Q: The target comes from an Acetobacteraceae protein annotated as acyl-CoA synthetase, AMP-(fatty) acid ligase / (3R)-hydroxymyristoyl-[ACP] dehydratase: MTGASPAAAARTGRFAVPPDHPSLPGHFPGHPVVPGVVLLDAVFALAATNPAKLLRAKFAAPVGPGEEVEVAFEERAGNRLVFSCRCRGAVVLTGEFEAQESVA

The starting binder is a nanobody: EVQLVESGGGLVQPGGSLTLSCAASGFTFILSLMAWYRQAPGKKRELVAYIGLFGNAKYMKSVKGRFTISRDNAKNSVYLQMNSLRAEDTAVYYCAAINLETLDNYWGQGTLVTVSS

Co-folded model of the target and the binder:
């Protein structure tokens, strides 16, 4: 997989949630950390497949707005993907989801 | 109680357009991924389109460029604009949600779309 196409699985990716992200004023007024669901949404945006079911997620450390998060994906049997997220080298989020099957 | 209520299905000629709507209640809509699935007779249910919390959309290959998914968080609603409809788009269309906070999945009862001359 070359990694640029929507049909390709991404092995790694990066994102940062900007301080003026549209969700922050409406979800968590005055809160200094990025909500966990915003992090999950960003992970799924980087994934090459659509999630069918989120199996687990563990939030190990907070992430601030503007901080760069590096995501790694690993494939498992049964159309499942494990993901891990690091911020400044420390694990901040891990999880696993079941992907939608691709159709030709 | 969770409800996803689809509307907008019907009979339409090939090349025509329909807009499907899904009104959501009973769960936190703005924290949920939303999707449209369809099931044609004798076939497996398949993902048509999905939209993330902030409007990022993904589409199955056969509908890309013809269908547009959108969401309105103020109205707790998700839409599927279907243009250039073809006979193979005939199916029952289902609204679905994945709540990212609870990990729960929810399904609507479906709305029938028939594309026929």
């Amino acid at each position: 997989m070359t990694g640029a196409s929507p049909a390709a699985a991404a092995r790694t990716g990066r994102f940062a949630v900007p301080p003026d992200h549209p969700s922050l004023p409406g979800h968590f007024p005055g809160h200094p950390v990025v909500p966990g669901v915003v992090l999950l949404d960003a992970v799924f945006a980087l994934a090459a497949t659509n999630p069918a079911k989120l199996l687990r997620a563990k939030f190990a450390a907070p992430v601030g707005p503007g901080e760069e998060v590096e995501v790694a994906f690993e494939e498992r049997a049964g159309n499942r993907l494990v993901f891990s997220c690091r911020c400044r080298g420390a694990v901040v989020l891990t999880g696993e989801f079941e992907a939608q099957e691709s159709v030709a | 109680e969770v409800q996803l209520v689809e509307s907008g299905g019907g009979l339409v000629q090939p090349g025509g357009s329909l807009t499907l709507s899904c009104a959501a209640s009973g769960f936190t809509f703005i924290l949920s991924l939303m999707a449209w699935y369809r099931q044609a007779p004798g076939k497996k249910r398949e993902l048509v389109a999905y939209i993330g919390l902030f409007g990022n959309a993904k589409y199955m290959k056969s509908v890309k460029g013809r269908f547009t998914i959108s969401r309105d968080n103020a109205k707790n609603s998700v839409y599927l604009q279907m243009n250039s409809l073809r006979a193979e788009d005939t199916a029952v269309y289902y609204c679905a949600a994945i709540n990212l906070e609870t990990l729960d999945n929810y399904w609507g009862q479906g709305t029938l779309v028939t594309v026929s001359s």

Where do they meet?

A: The site spans the target's helical residues between V37 and A45, a loop leading into strand residues A52 to A57, and loops around H21 and Q100. Numbering runs sequentially along each chain, without an antibody scheme. All structures and outcomes here come from computation, not from measurement.

Q: The first candidate is L to R at position 103, in the binder's CDR3, where leucine rests on target L54. Would that strengthen the grip?

A: Yes, predicted binding is far stronger, so this becomes the parent, the design on which further swaps are made. R103 keeps target L54, reaches R56 and hydrogen-bonds to the backbone of L55, while binder F54 picks up target P22. Arginine's length and hydrogen-bonding tip probably suit this strand.

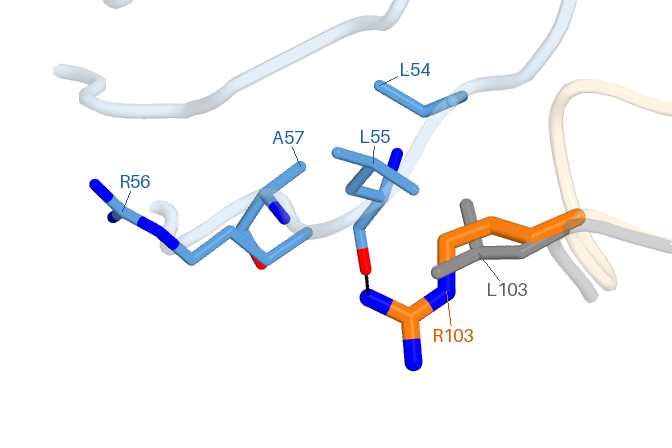
L to R at position 103, with the old side chain gray, the new one orange, and target L54, L55, R56 and A57 blue. Only one of the repeated predictions is pictured each time, with dashes for its possible hydrogen bonds; the text follows the consensus of the predictions, so the two can differ.

Q: In CDR2, Y50 lies against target N50 and P51. Would Y to I at position 50 hurt the grip?

A: No, it is predicted to improve it, and this candidate becomes the parent. I50 keeps both contacts and adds target F44, which also gains binder K58 but loses binder L100. A compact hydrophobic side chain may fit better beside that ring.

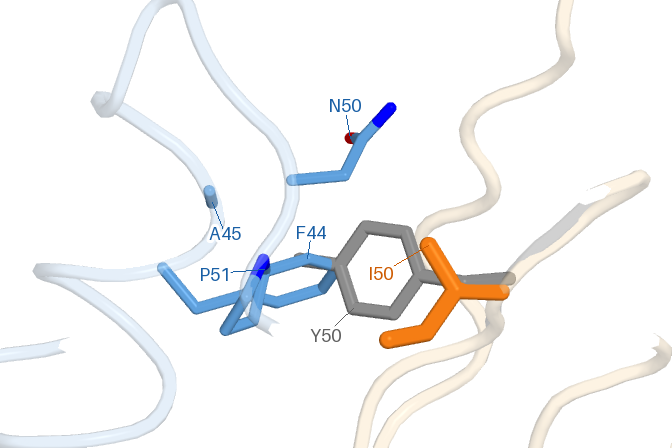
Y to I at position 50, with target F44, A45, N50 and P51.

Q: N56 in CDR2 only grazes target F44 and A45. Does N to E at position 56 improve on the parent?

A: No, modelled binding is on a par, and the parent stays. E56 settles against target A45, and binder Y37 gains a hydrogen bond to target Q100, but these contacts bring no evident benefit.

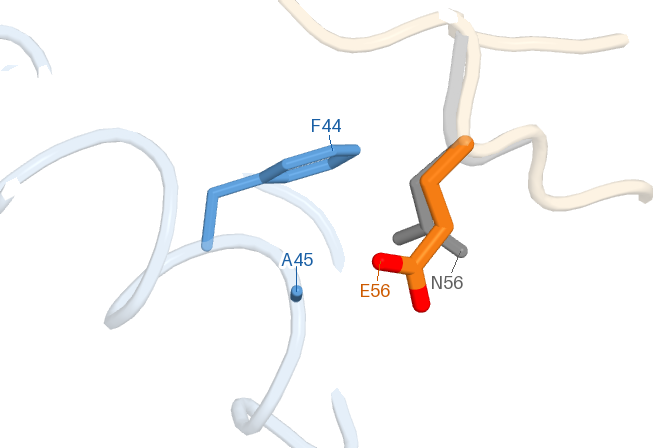
N to E at position 56, with target F44 and A45.

Q: L53 in CDR2 touches target V37 and D41, with a backbone hydrogen bond to D41. How does L to V at position 53 compare?

A: It falls short of the parent in predicted affinity. Valine retains both interactions with target D41 but loses V37, probably because it is too short. New contacts from binder L31 and F54 do not compensate.

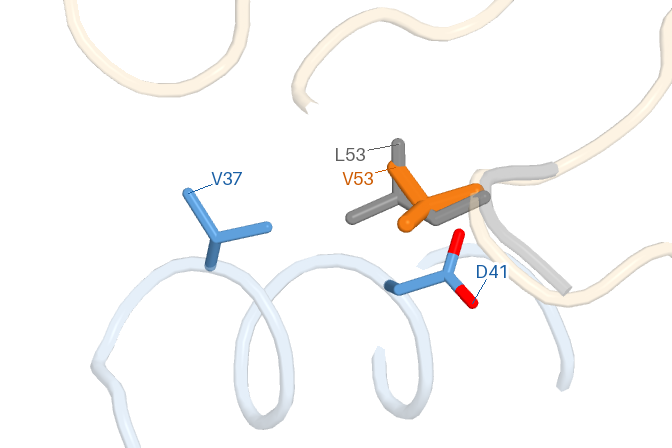
L to V at position 53, with target V37 and D41.

Q: K58 in CDR2 hydrogen-bonds to the backbone of target F44 and A47, and lies against F44, A45 and N50. Would K to T at position 58 strengthen binding?

A: No, the predicted grip is far weaker. No reliable pose emerges, so the new contacts are unknown. Threonine presumably cannot reach the backbone oxygens that accept lysine's hydrogen bonds.

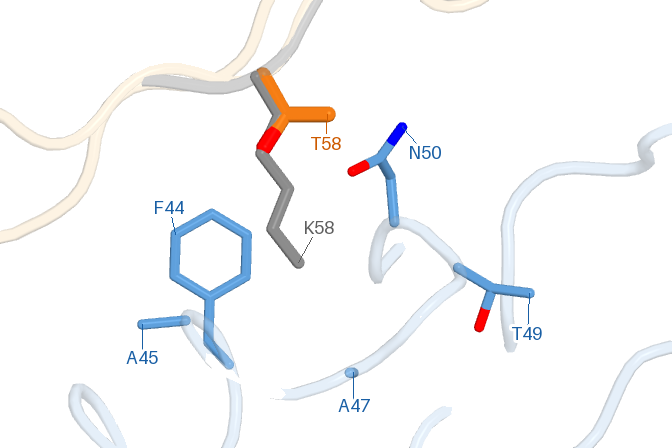
K to T at position 58, laid onto the parent's pose, with target F44, A45, A47 and N50.

Q: L33 in CDR1 sits against target F44. Would L to A at position 33 hurt the grip?

A: Yes, binding is expected to weaken greatly. Alanine makes no stable target contact. Binder I98 also loses target P51 and A52, and binder K58 loses target A45, suggesting that leucine helps seat the surrounding interface.

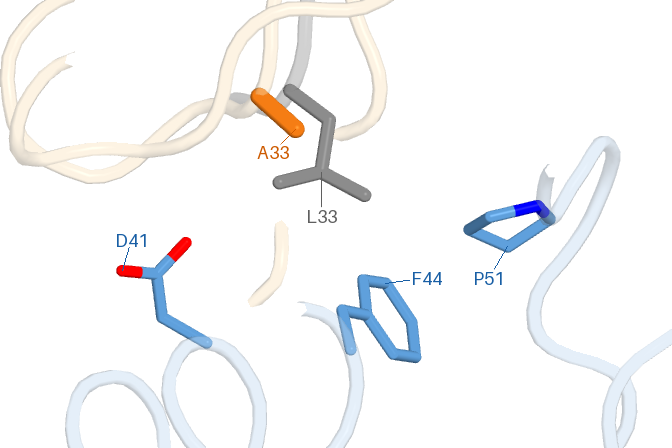
L to A at position 33, with target D41, F44 and P51.

Q: Back at the binder leucine that meets target V37 and D41, does L to Y at position 53 improve binding?

A: No, predicted binding declines sharply. The ring may be too bulky for this spot, though without a dependable pose there are no contacts to confirm that.

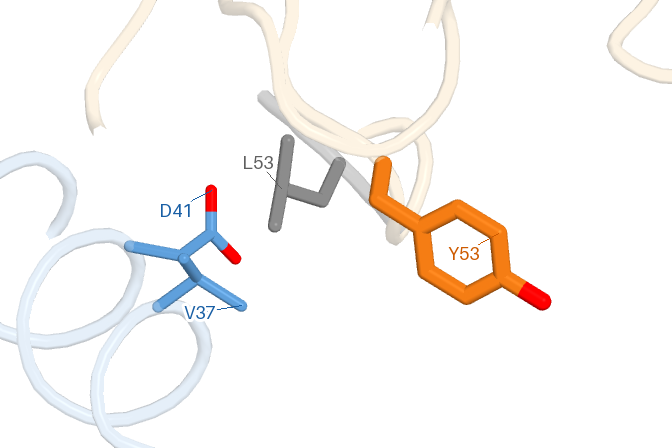
L to Y at position 53, laid onto the parent's pose, with target V37 and D41.

Q: N105 in CDR3 hydrogen-bonds to the backbone of target A52 and touches K53. How does N to I at position 105 compare with the parent?

A: Its computed affinity falls far short. Isoleucine only brushes those two residues, and binder I50 loses target N50 and P51. A likely cause is that a hydrocarbon side chain cannot replace the amide's hydrogen bond.

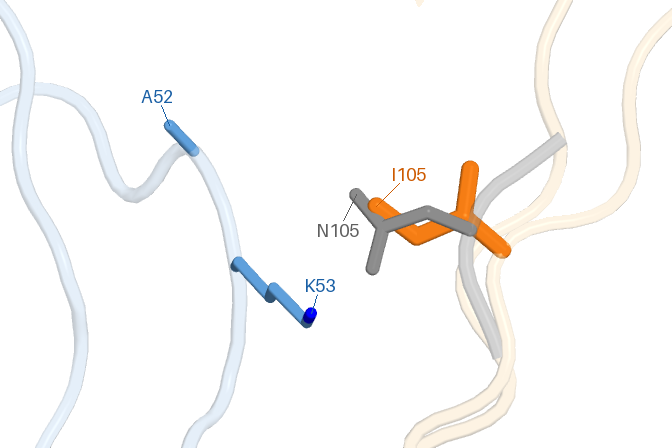
N to I at position 105, with target A52 and K53.

Q: The parent's R103 lies along target L54 and R56. Would R to S at position 103 tighten the grip?

A: No, it weakens the modelled grip. Serine still touches target L54 but loses R56, so polarity without reach seems insufficient.

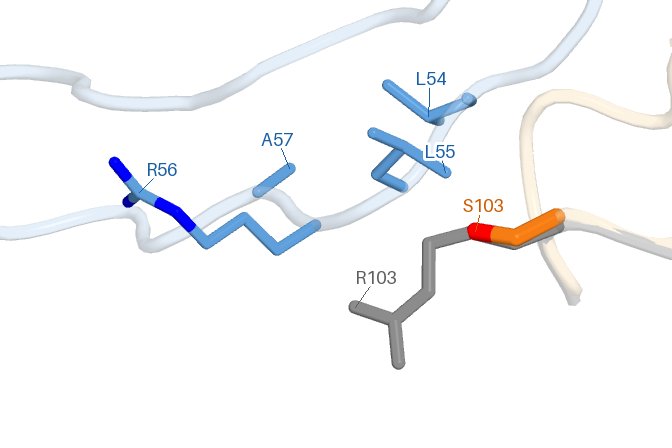
R to S at position 103, with target L54 through A57.

Q: Would N to T at position 105 hurt, given the asparagine's contacts with target A52 and K53?

A: Yes, it is predicted to weaken binding. Threonine barely reaches either residue, and the hydrogen bond disappears. Its hydroxyl probably sits too close to the binder's backbone to stand in for the amide.

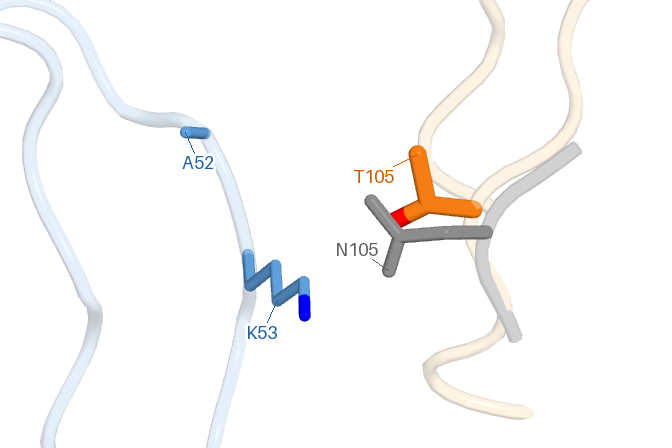
N to T at position 105, with target A52 and K53.

Q: F54 in CDR2 rests on target H21 and V38. Does F to N at position 54 improve on the parent?

A: No, computed binding declines. Asparagine trades both contacts for a hydrogen bond to target D41, and contacts shift elsewhere, with binder I50 losing target N50 and P51. The new bond apparently cannot repay the loss of the ring's packing.

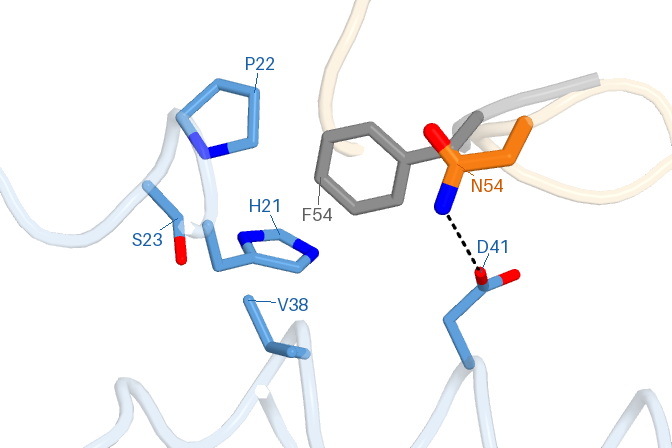
F to N at position 54, with target H21, V38 and D41.

Q: How does F to R at position 54 compare, replacing that same ring against target H21 and V38?

A: It falls far below the parent in predicted affinity. Arginine keeps target H21 and forms a salt bridge with D41, but loses V38, and binder I50 again loses target N50 and P51. This patch seems to prefer a hydrophobic ring even to a complementary charge.

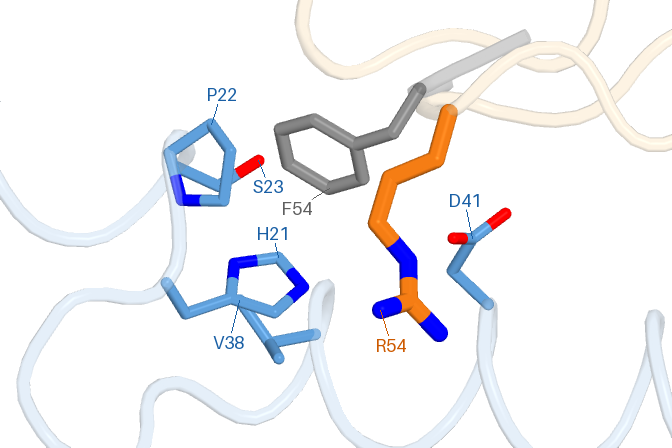
F to R at position 54, with target H21, V38 and D41.

Q: R to L at position 103 restores the starting residue where arginine touches target L54 and R56. Would that strengthen the grip?

A: No, the predicted grip is much weaker. Leucine holds only target L54, and target F44 loses binder I50 and K58 while regaining L100. Arginine's reach appears to matter with either tyrosine or isoleucine at binder position 50.

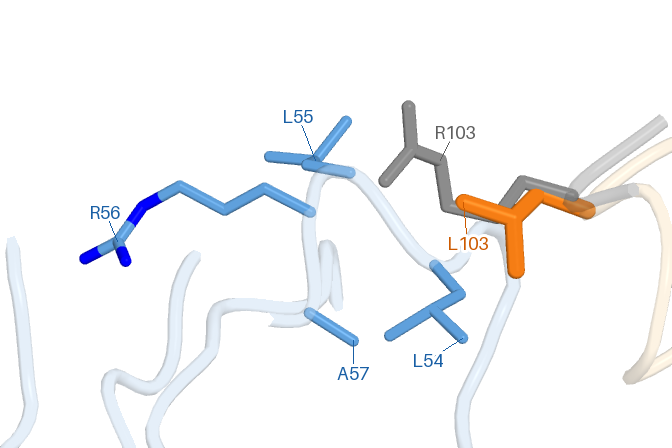
R to L at position 103, with target L54 through A57.

Q: Would N to M at position 105 hurt, replacing the amide that meets target A52 and K53?

A: Yes, binding is expected to weaken. Methionine keeps target K53 but lacks the hydrogen bond to A52. Isoleucine and threonine lose that bond too, which points to it as asparagine's main contribution.

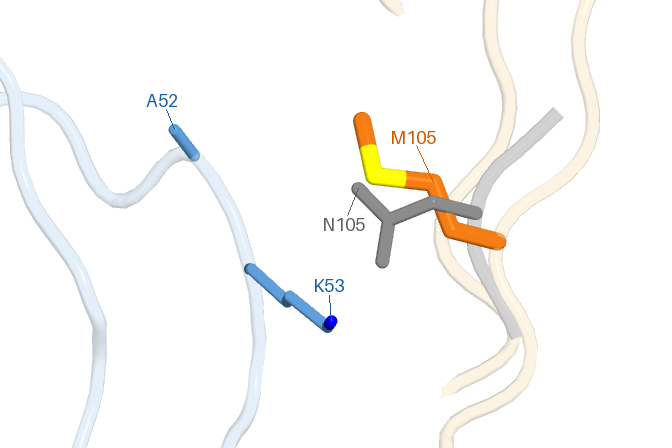
N to M at position 105, with target A52 and K53.

Q: Does K to I at position 58 improve binding, where lysine bonds to the backbone of target F44 and A47?

A: No, predicted binding drops steeply, and the binder cannot be placed with confidence. As with threonine, the missing reach and amino group are plausible causes.

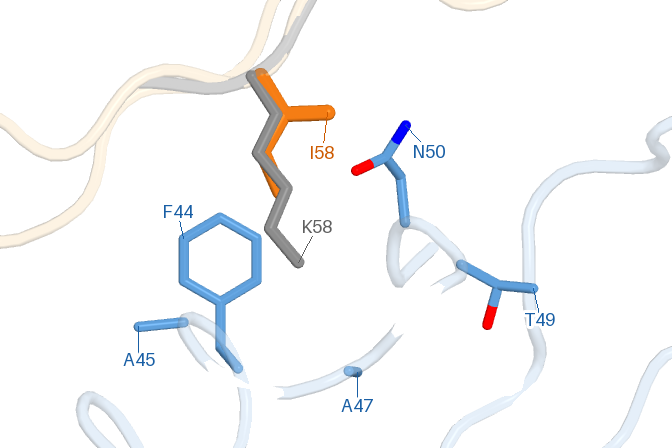
K to I at position 58, laid onto the parent's pose, with target F44, A45, A47 and N50.

Q: In the parent's CDR1, L31 only skims target V37. How does L to W at position 31 compare?

A: It outperforms the parent in predicted affinity and takes its place. Tryptophan packs against target V37, its broad ring probably covering hydrophobic surface that leucine hardly reaches.

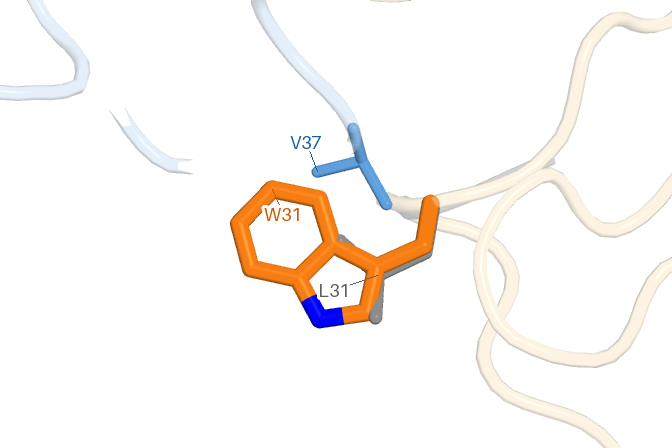
L to W at position 31, with target V37.

Q: In this parent, R103 touches target L54 and R56 and bonds to the backbone of L55. Would R to A at position 103 strengthen binding?

A: No, it loosens the modelled grip. Alanine retains only target L54, and binder I50 loses target N50 and P51. Like serine, alanine looks too short to span the strand.

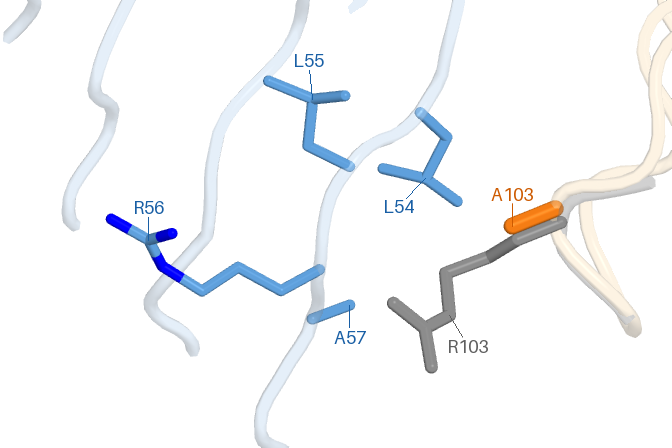
R to A at position 103, with target L54 through A57.

Q: Binder L53 still meets target V37 and D41, with its backbone hydrogen bond to D41. Would L to P at position 53 hurt?

A: Yes, predicted binding is far weaker. Proline touches target D41 but loses V37 and the hydrogen bond, and binder L100 loses target D41. Proline has no backbone NH to donate, which may explain why it costs more than valine.

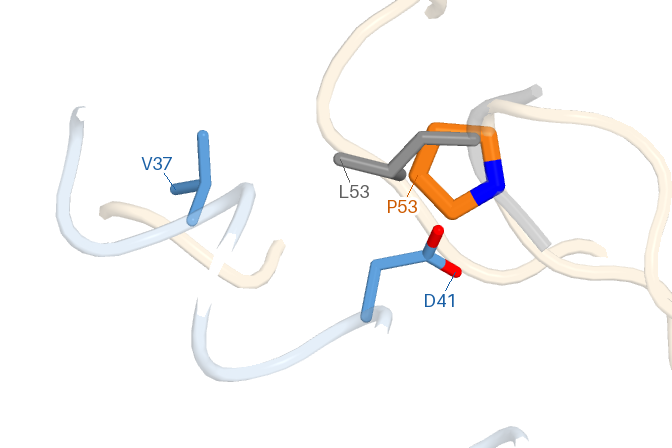
L to P at position 53, with target V37 and D41.

Q: Which design ranks best overall?

A: It combines L to R at position 103, Y to I at position 50 and L to W at position 31. It has a confidently modelled interface and is predicted to bind far better than the start.

Its sequence is: EVQLVESGGGLVQPGGSLTLSCAASGFTFIWSLMAWYRQAPGKKRELVAIIGLFGNAKYMKSVKGRFTISRDNAKNSVYLQMNSLRAEDTAVYYCAAINLETRDNYWGQGTLVTVSS

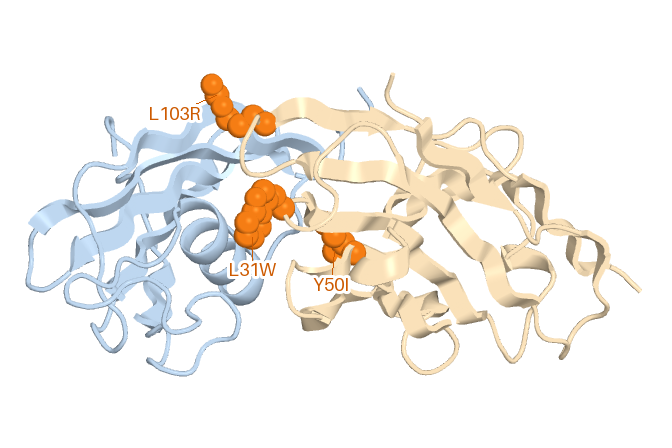
The final complex, with the target pale blue, the binder pale orange and side chains that differ from the start as orange spheres.

Q: What does this target want from a binder?

A: The predictions favor hydrophobic cover for the target's helical residues: binder W31 and L53 on target V37, binder F54 on target V38 and nearby H21, and binder L33 and I50 on target F44. Binder I98 and L100 add packing, though no swap tests them.

They also favor side chains that can hydrogen-bond to the target's backbone: binder K58 to target F44 and A47, binder R103 to target L55, and binder N105 to target A52. Binder position 56 accepts glutamate without a predicted gain.

On the binder, the predictions argue against shortening L33, K58 or R103, giving up the amide at 105, putting valine, tyrosine or proline at 53, or trading the ring at 54 for a polar contact with target D41.